Researcher: A tryptophan on one of the target's strands marks this site, with tyrosines and loops around it. The target is a tail protein from a viral metagenome, possibly just one domain: MGAHQEITVKTLWAGVSVPAAGTTLTSDAIDMSSLSQGGYATLQYCVTGTSGASVYCAYQLSNDGVNYVYSTEGYKVAVGADGWHEDAGHGSDGRDLVRLSATLAAFMQVQVWEVNSVGANLTLALALQ

The starting design is an 89-residue helical minibinder: HMSRKEKIEKVSVLLEELEELLEKGGEEDVLKQFQNLKRAFEEAAKDEPGLEEFKLRFMFFARDFEESGIANEEEIKNLQRQIQEILNQ

Predicted complex (target, then binder):
Amino acid sequence: MGAHQEITVKTLWAGVSVPAAGTTLTSDAIDMSSLSQGGYATLQYCVTGTSGASVYCAYQLSNDGVNYVYSTEGYKVAVGADGWHEDAGHGSDGRDLVRLSATLAAFMQVQVWEVNSVGANLTLALALQ
Amino acid sequence: HMSRKEKIEKVSVLLEELEELLEKGGEEDVLKQFQNLKRAFEEAAKDEPGLEEFKLRFMFFARDFEESGIANEEEIKNLQRQIQEILNQ
């Protein structure tokens, strides 16, 4: 196989408030050039706060950094409840780690929003390999 | 023959009716209204630029309902706020 692959970690949000008003937060444009040929990307969620908070995460892709097309893939992570990726046992912790299936674009933006009107604190990190 | 505004207004009305059904109606009424809403949304979003955020959030709401069988009432309110903002632009 090829040379040793390093994992590049980009922290998108660190302990930020996702508003109870349900406002969508959008990350800065993420340069995906560290993704190796045949590599993959993962997203790690940590959602804390009021029990019942539920954060959706989607992403959009672009090759020019200006015009983005949303992915049909997305995730839900909840405090005290199951998400879409079977995070049973994450009752109080609101955590998930997921591999993205569509990572071939030069740029990405991540969108998050809290859907139960209680707000949340979010730490979200992207790893490129 | 419906205008862009009329298509978007129809989605807003159907969202309000779905919210009301969730408070009062049985499961079959809610499911039927959801199907009506999904069809109206697809018509409103067809070939329409400028609805990207609403389209994203509606898609996730619909997926969540289809997978869980439970419509998220708070997200319905969020979607209504967004659609009213669109209609007021």

Modeller: All structures and binding changes here are computed, and none is confirmed by measurement. The binder's third and fourth helices face that tryptophan, W113, and its surroundings.

Researcher: Binder E74, on helix 4, rests against target N116 and hydrogen-bonds to S117. Should E74F keep, gain or lose binding?

Modeller: It is predicted to keep it. The ring touches both residues without the hydrogen bond, which seems dispensable. The starting design stays.

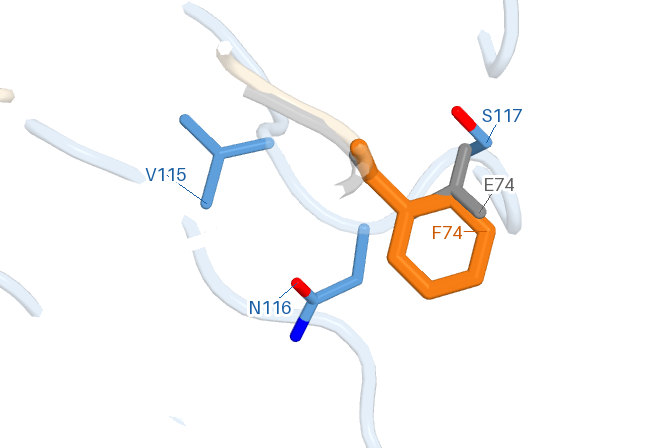
E74F beside target N116 and S117, with the old side chain gray, the new one orange and target residues blue. Each close-up shows one of several predicted models, with close polar atoms joined by dashes; a bond that most other predictions lack is treated as absent in the text.

Researcher: Binder F60, on helix 3, sits among target Y56, C57, A58, G74, W84 and W113. True or false: F60Q changes binding very little.

Modeller: False; predicted binding deteriorates sharply, and no reliable pose emerges. A polar amide probably suits this largely nonpolar, aromatic pocket poorly.

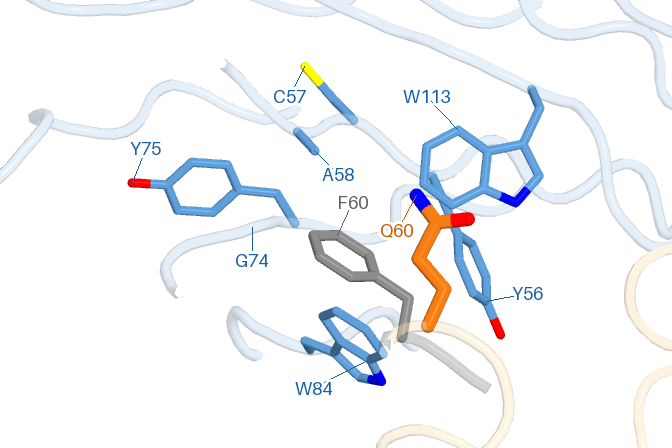
F60Q overlaid on the earlier pose, with target Y56, W84 and W113.

Researcher: Binder E67, on helix 3, grazes target W84. Which way does E67A push binding?

Modeller: Nowhere, in the prediction. Alanine makes no lasting contact, so that light touch probably contributes little. E67 stays.

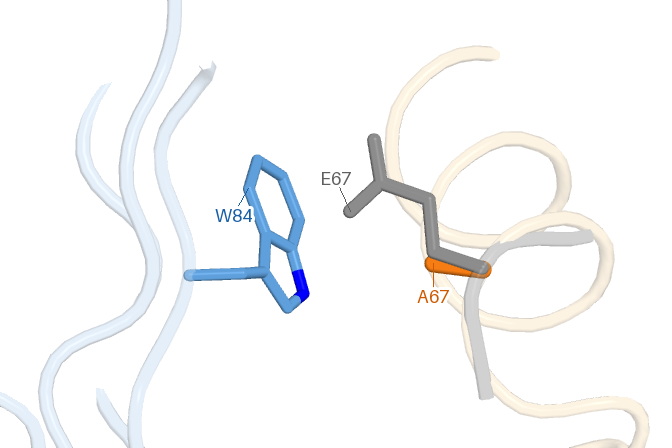
E67A near target W84.

Researcher: Binder R57, on helix 3, hydrogen-bonds to target T24 and the G22 backbone, and lies against W113. What is expected from R57E with E74Y, at the position by target N116 and S117?

Modeller: A large predicted loss, with no dependable pose. I suspect R57E, since glutamate lacks arginine's reach and hydrogen-bond donors, and position 74 tolerates phenylalanine. This step cannot separate them, though.

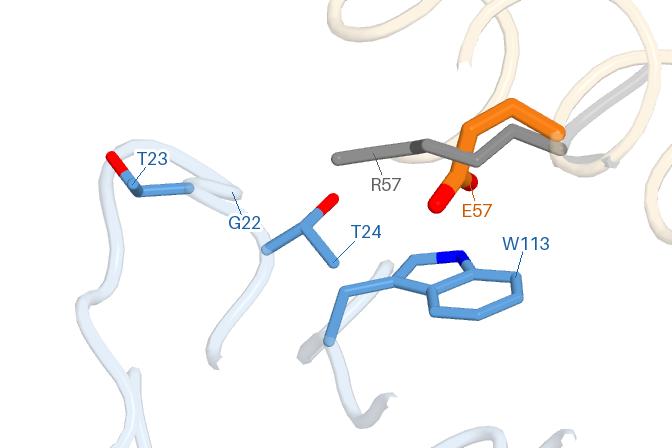
R57E overlaid on the earlier pose, with target G22, T24 and W113.

Researcher: Binder K55, on helix 3, leans on target Y70. Is it true that K55A makes little difference?

Modeller: No, modelled binding deteriorates and the pose becomes uncertain. Lysine's long chain may cover the tyrosine ring in a way alanine cannot.

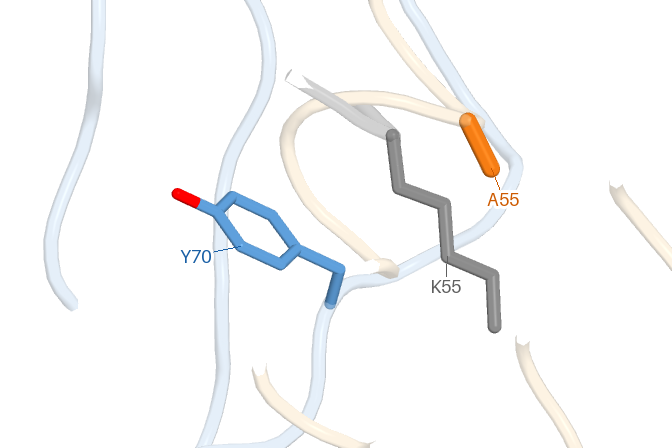
K55A next to target Y70.

Researcher: In which direction does E74T move binding, given that glutamate's contacts with target N116 and S117?

Modeller: Predicted binding stays put. Threonine touches only N116, again suggesting that the S117 bond is optional. E74 remains.

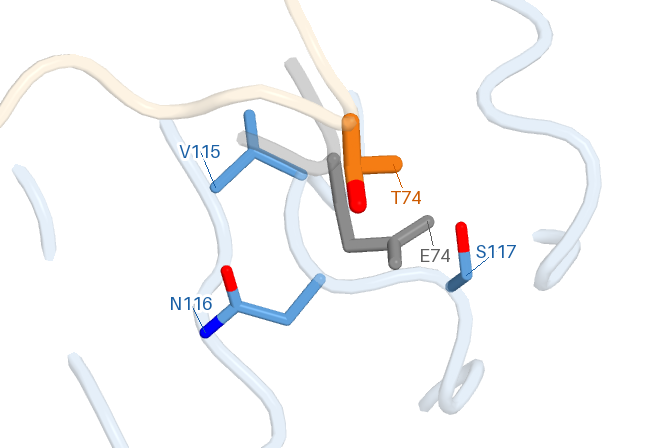
E74T with target N116 and S117.

Researcher: Binder F61, on helix 3, brushes target Y56. E75, on helix 4, hydrogen-bonds to target W113 and touches V115. Does F61I with E75R keep, gain or lose binding?

Modeller: It is expected to lose binding, and no trustworthy pose results. Arginine reverses a charge, while isoleucine might disturb the binder's own packing. Either could be responsible.

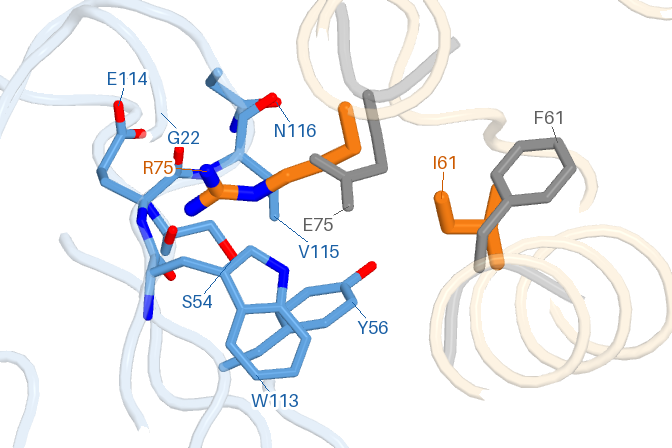
F61I and E75R overlaid on the earlier pose, with target Y56, W113 and V115.

Researcher: Binder D64, on helix 3, nestles against target Y56 and W84, hydrogen-bonds to both and forms a salt bridge with K76. True or false: D64Y hardly matters.

Modeller: False; computed binding weakens. Tyrosine only skims Y56, and binder L56 loses target W113, although binder N78 gains a bond to the V115 backbone. A small carboxylate seems to satisfy these donors and the positive charge together, which a bulky neutral ring cannot.

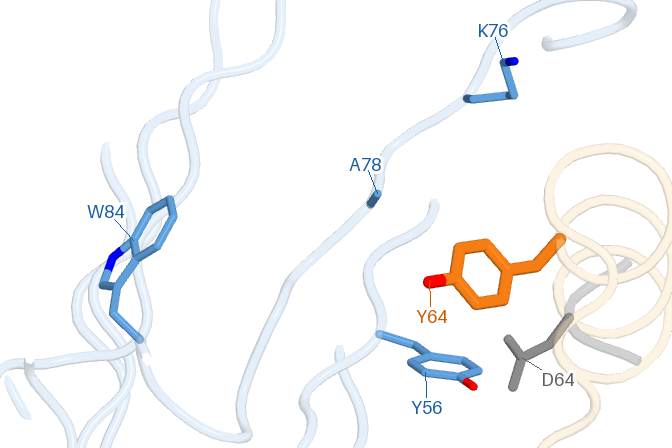
D64Y among target Y56, K76 and W84.

Researcher: Where does E75K alone send binding, replacing the glutamate that meets target W113 and V115?

Modeller: Nowhere much, by prediction, so E75 stays. Lysine keeps V115 but loses the W113 bond and approaches the like-charged target K76. Binder N78 gains contacts with target E114 and V115, perhaps compensating. Charge reversal alone therefore seems insufficient to explain the loss with F61I and E75R.

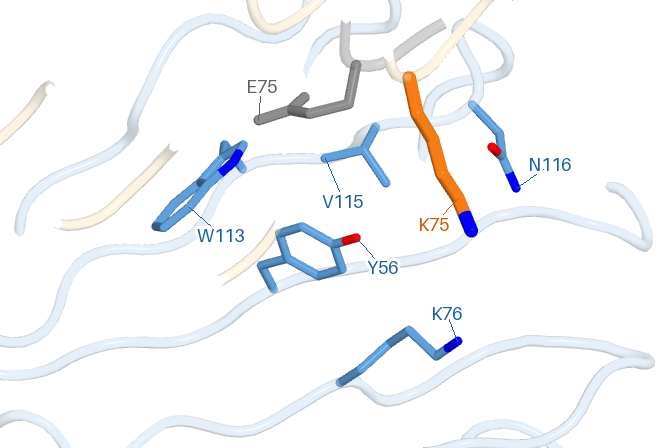
E75K with target K76, W113 and V115.

Researcher: Binder E52, on helix 3, just reaches target Y70. What is the expectation for E52Q?

Modeller: A predicted gain, making this the best design so far. Glutamine has no stable target contact. Binder N72 gains a hydrogen bond to target Y56 and contact with V115, while binder L56 loses Q111 and W113. Removing a negative charge may help, but the contacts give no clear explanation.

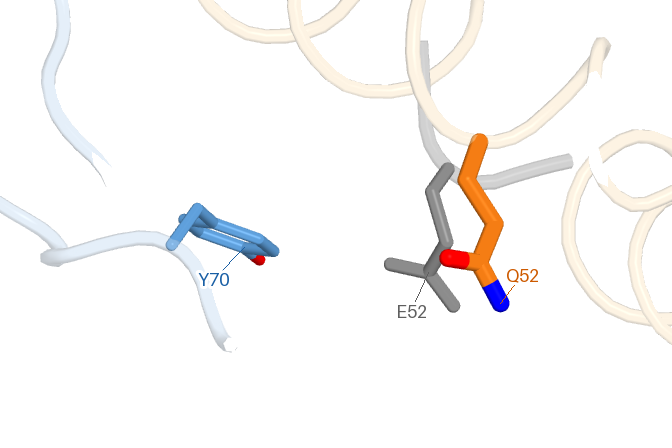
E52Q near target Y70.

Researcher: In that design, binder Q82 on helix 4 hydrogen-bonds to the target's G22 backbone. True or false: adding Q82K leaves binding much the same.

Modeller: False; predicted binding falls steeply. Lysine finds no steady partner, and binder E53 loses its hold on target T24. The neutral amide may help seat the binder against this loop. Q82 stays.

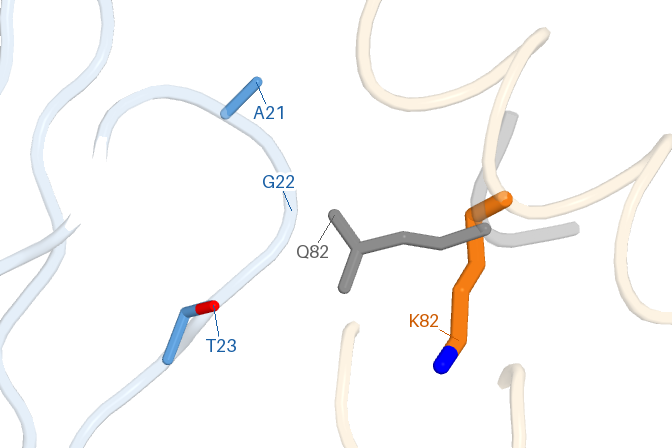
Q82K beside target A21, G22 and T23.

Researcher: Binder F60 now touches target Y56, A58, G74 and W113, while E74 meets N116 and S117. Which way does F60Q with E74S push binding?

Modeller: Downward, in the model. Glutamine retains only Y56, and serine only N116. The poorly filled pocket is the likelier cause, since F60Q alone is also unfavorable, though serine may contribute.

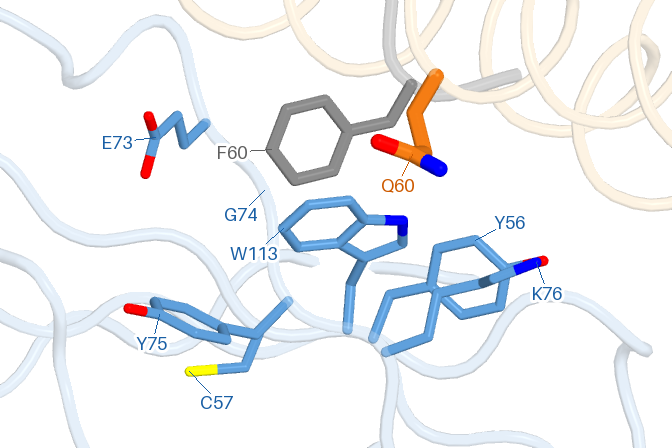
F60Q with target Y56, G74 and W113.

Researcher: Binder L56, on helix 3, now contacts only target Y70. Should L56M keep, gain or lose binding?

Modeller: It is predicted to gain, and joins E52Q in the best design so far. Methionine reaches target A58 and W113 as well as Y70, although binder N72 loses its bond to target Y56. A longer, flexible nonpolar chain probably fits this patch better.

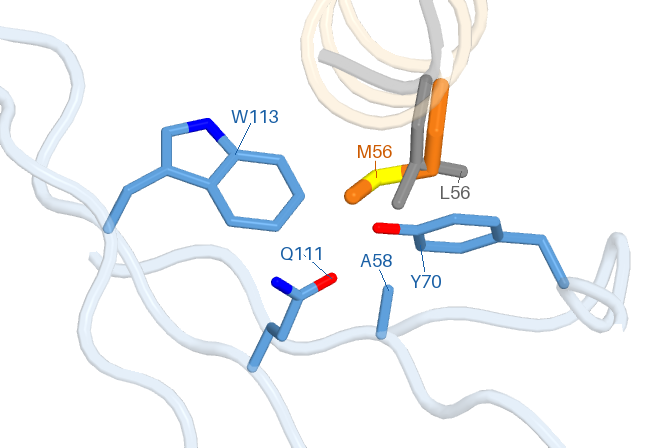
L56M among target A58, Y70 and W113.

Researcher: Binder E74 still touches target N116 and bonds to S117. Is it true that E74K changes little?

Modeller: No, predicted binding deteriorates, so E74 stays. Lysine touches both and bonds to the N116 backbone, but binder N78 loses its bond to target S117. These contacts hardly explain the drop. Since phenylalanine and threonine are tolerated, positive charge may be the difficulty.

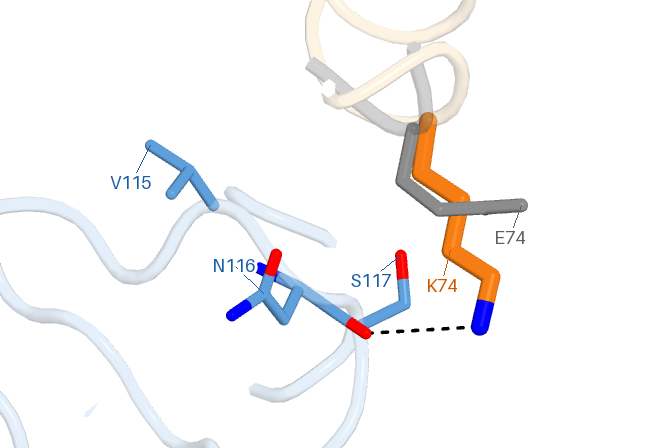
E74K beside target N116 and S117.

Researcher: Binder M56 lies against target A58, Y70 and W113, and E67 currently has no steady partner. Where does M56Q with E67W take binding?

Modeller: Far downward, by prediction. Glutamine keeps A58 and Y70 and bonds to the backbone of target Y59 and S71, but loses W113. The new tryptophan touches target D87. Polarity at 56 or bulk at 67 could be costly, and neither is isolated. Both are dropped.

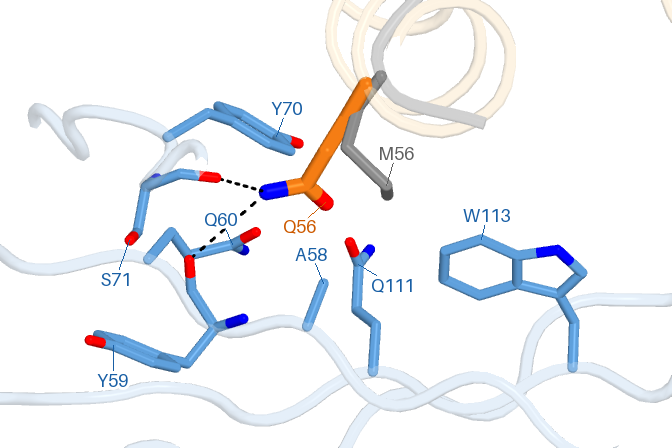
M56Q with target A58, Y59, Y70, S71 and W113.

Researcher: Binder F60 contacts target Y56, A58, E73, G74 and W113. N72, in the loop between helices 3 and 4, touches target V115. What should F60L with N72S do?

Modeller: It is expected to gain binding, and both substitutions are kept. Leucine sits against target Y56, G74, W84 and W113. Serine hydrogen-bonds to N116 and the V115 backbone. Binder D64 adds packing against target K76 and W84, while M56 loses W113. Leucine plausibly preserves the nonpolar filling as serine secures the loop, but neither can take sole credit.

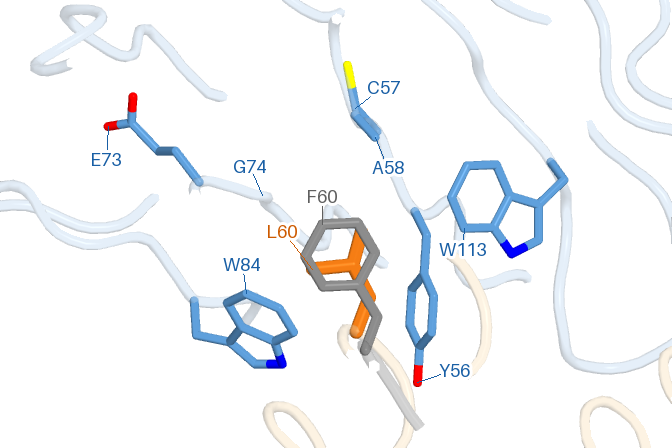
F60L among target Y56, G74, W84 and W113.

Researcher: Which design is best overall?

Modeller: The one carrying E52Q, L56M, F60L and N72S, predicted to bind far better than the start, with a confidently modelled interface: HMSRKEKIEKVSVLLEELEELLEKGGEEDVLKQFQNLKRAFEEAAKDEPGLQEFKMRFMLFARDFEESGIASEEEIKNLQRQIQEILNQ

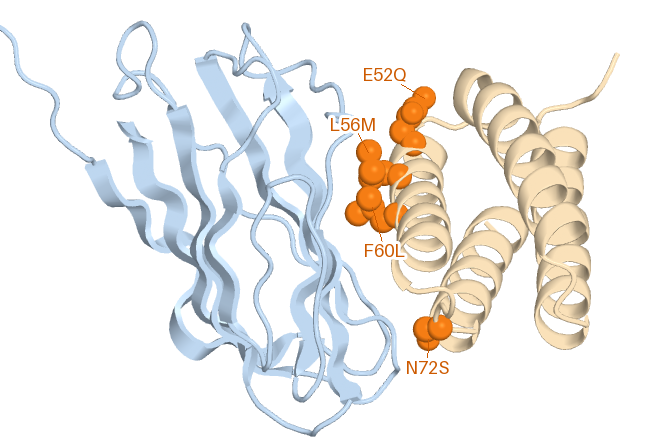
The final complex, with the target pale blue, the binder pale orange and side chains differing from the start as orange spheres.

Researcher: What does this target want from a binder?

Modeller: The predictions favor a nonpolar center on helix 3: methionine at 56 against target A58 and Y70, and leucine or phenylalanine at 60 between target Y56 and W113. Around it, they favor aspartate at 64 for target Y56, K76 and W84, and glutamine at 52. They also support keeping binder K55 and Q82, and probably R57, which joins E53 in bonding to the target loop around T24. Serine at 72, paired with leucine at 60, suits target V115 and N116.

Binder positions 67, 74 and 75 allow some variation. The predictions argue against glutamine at 60, tyrosine at 64, alanine at 55, and lysine at 74 or 82.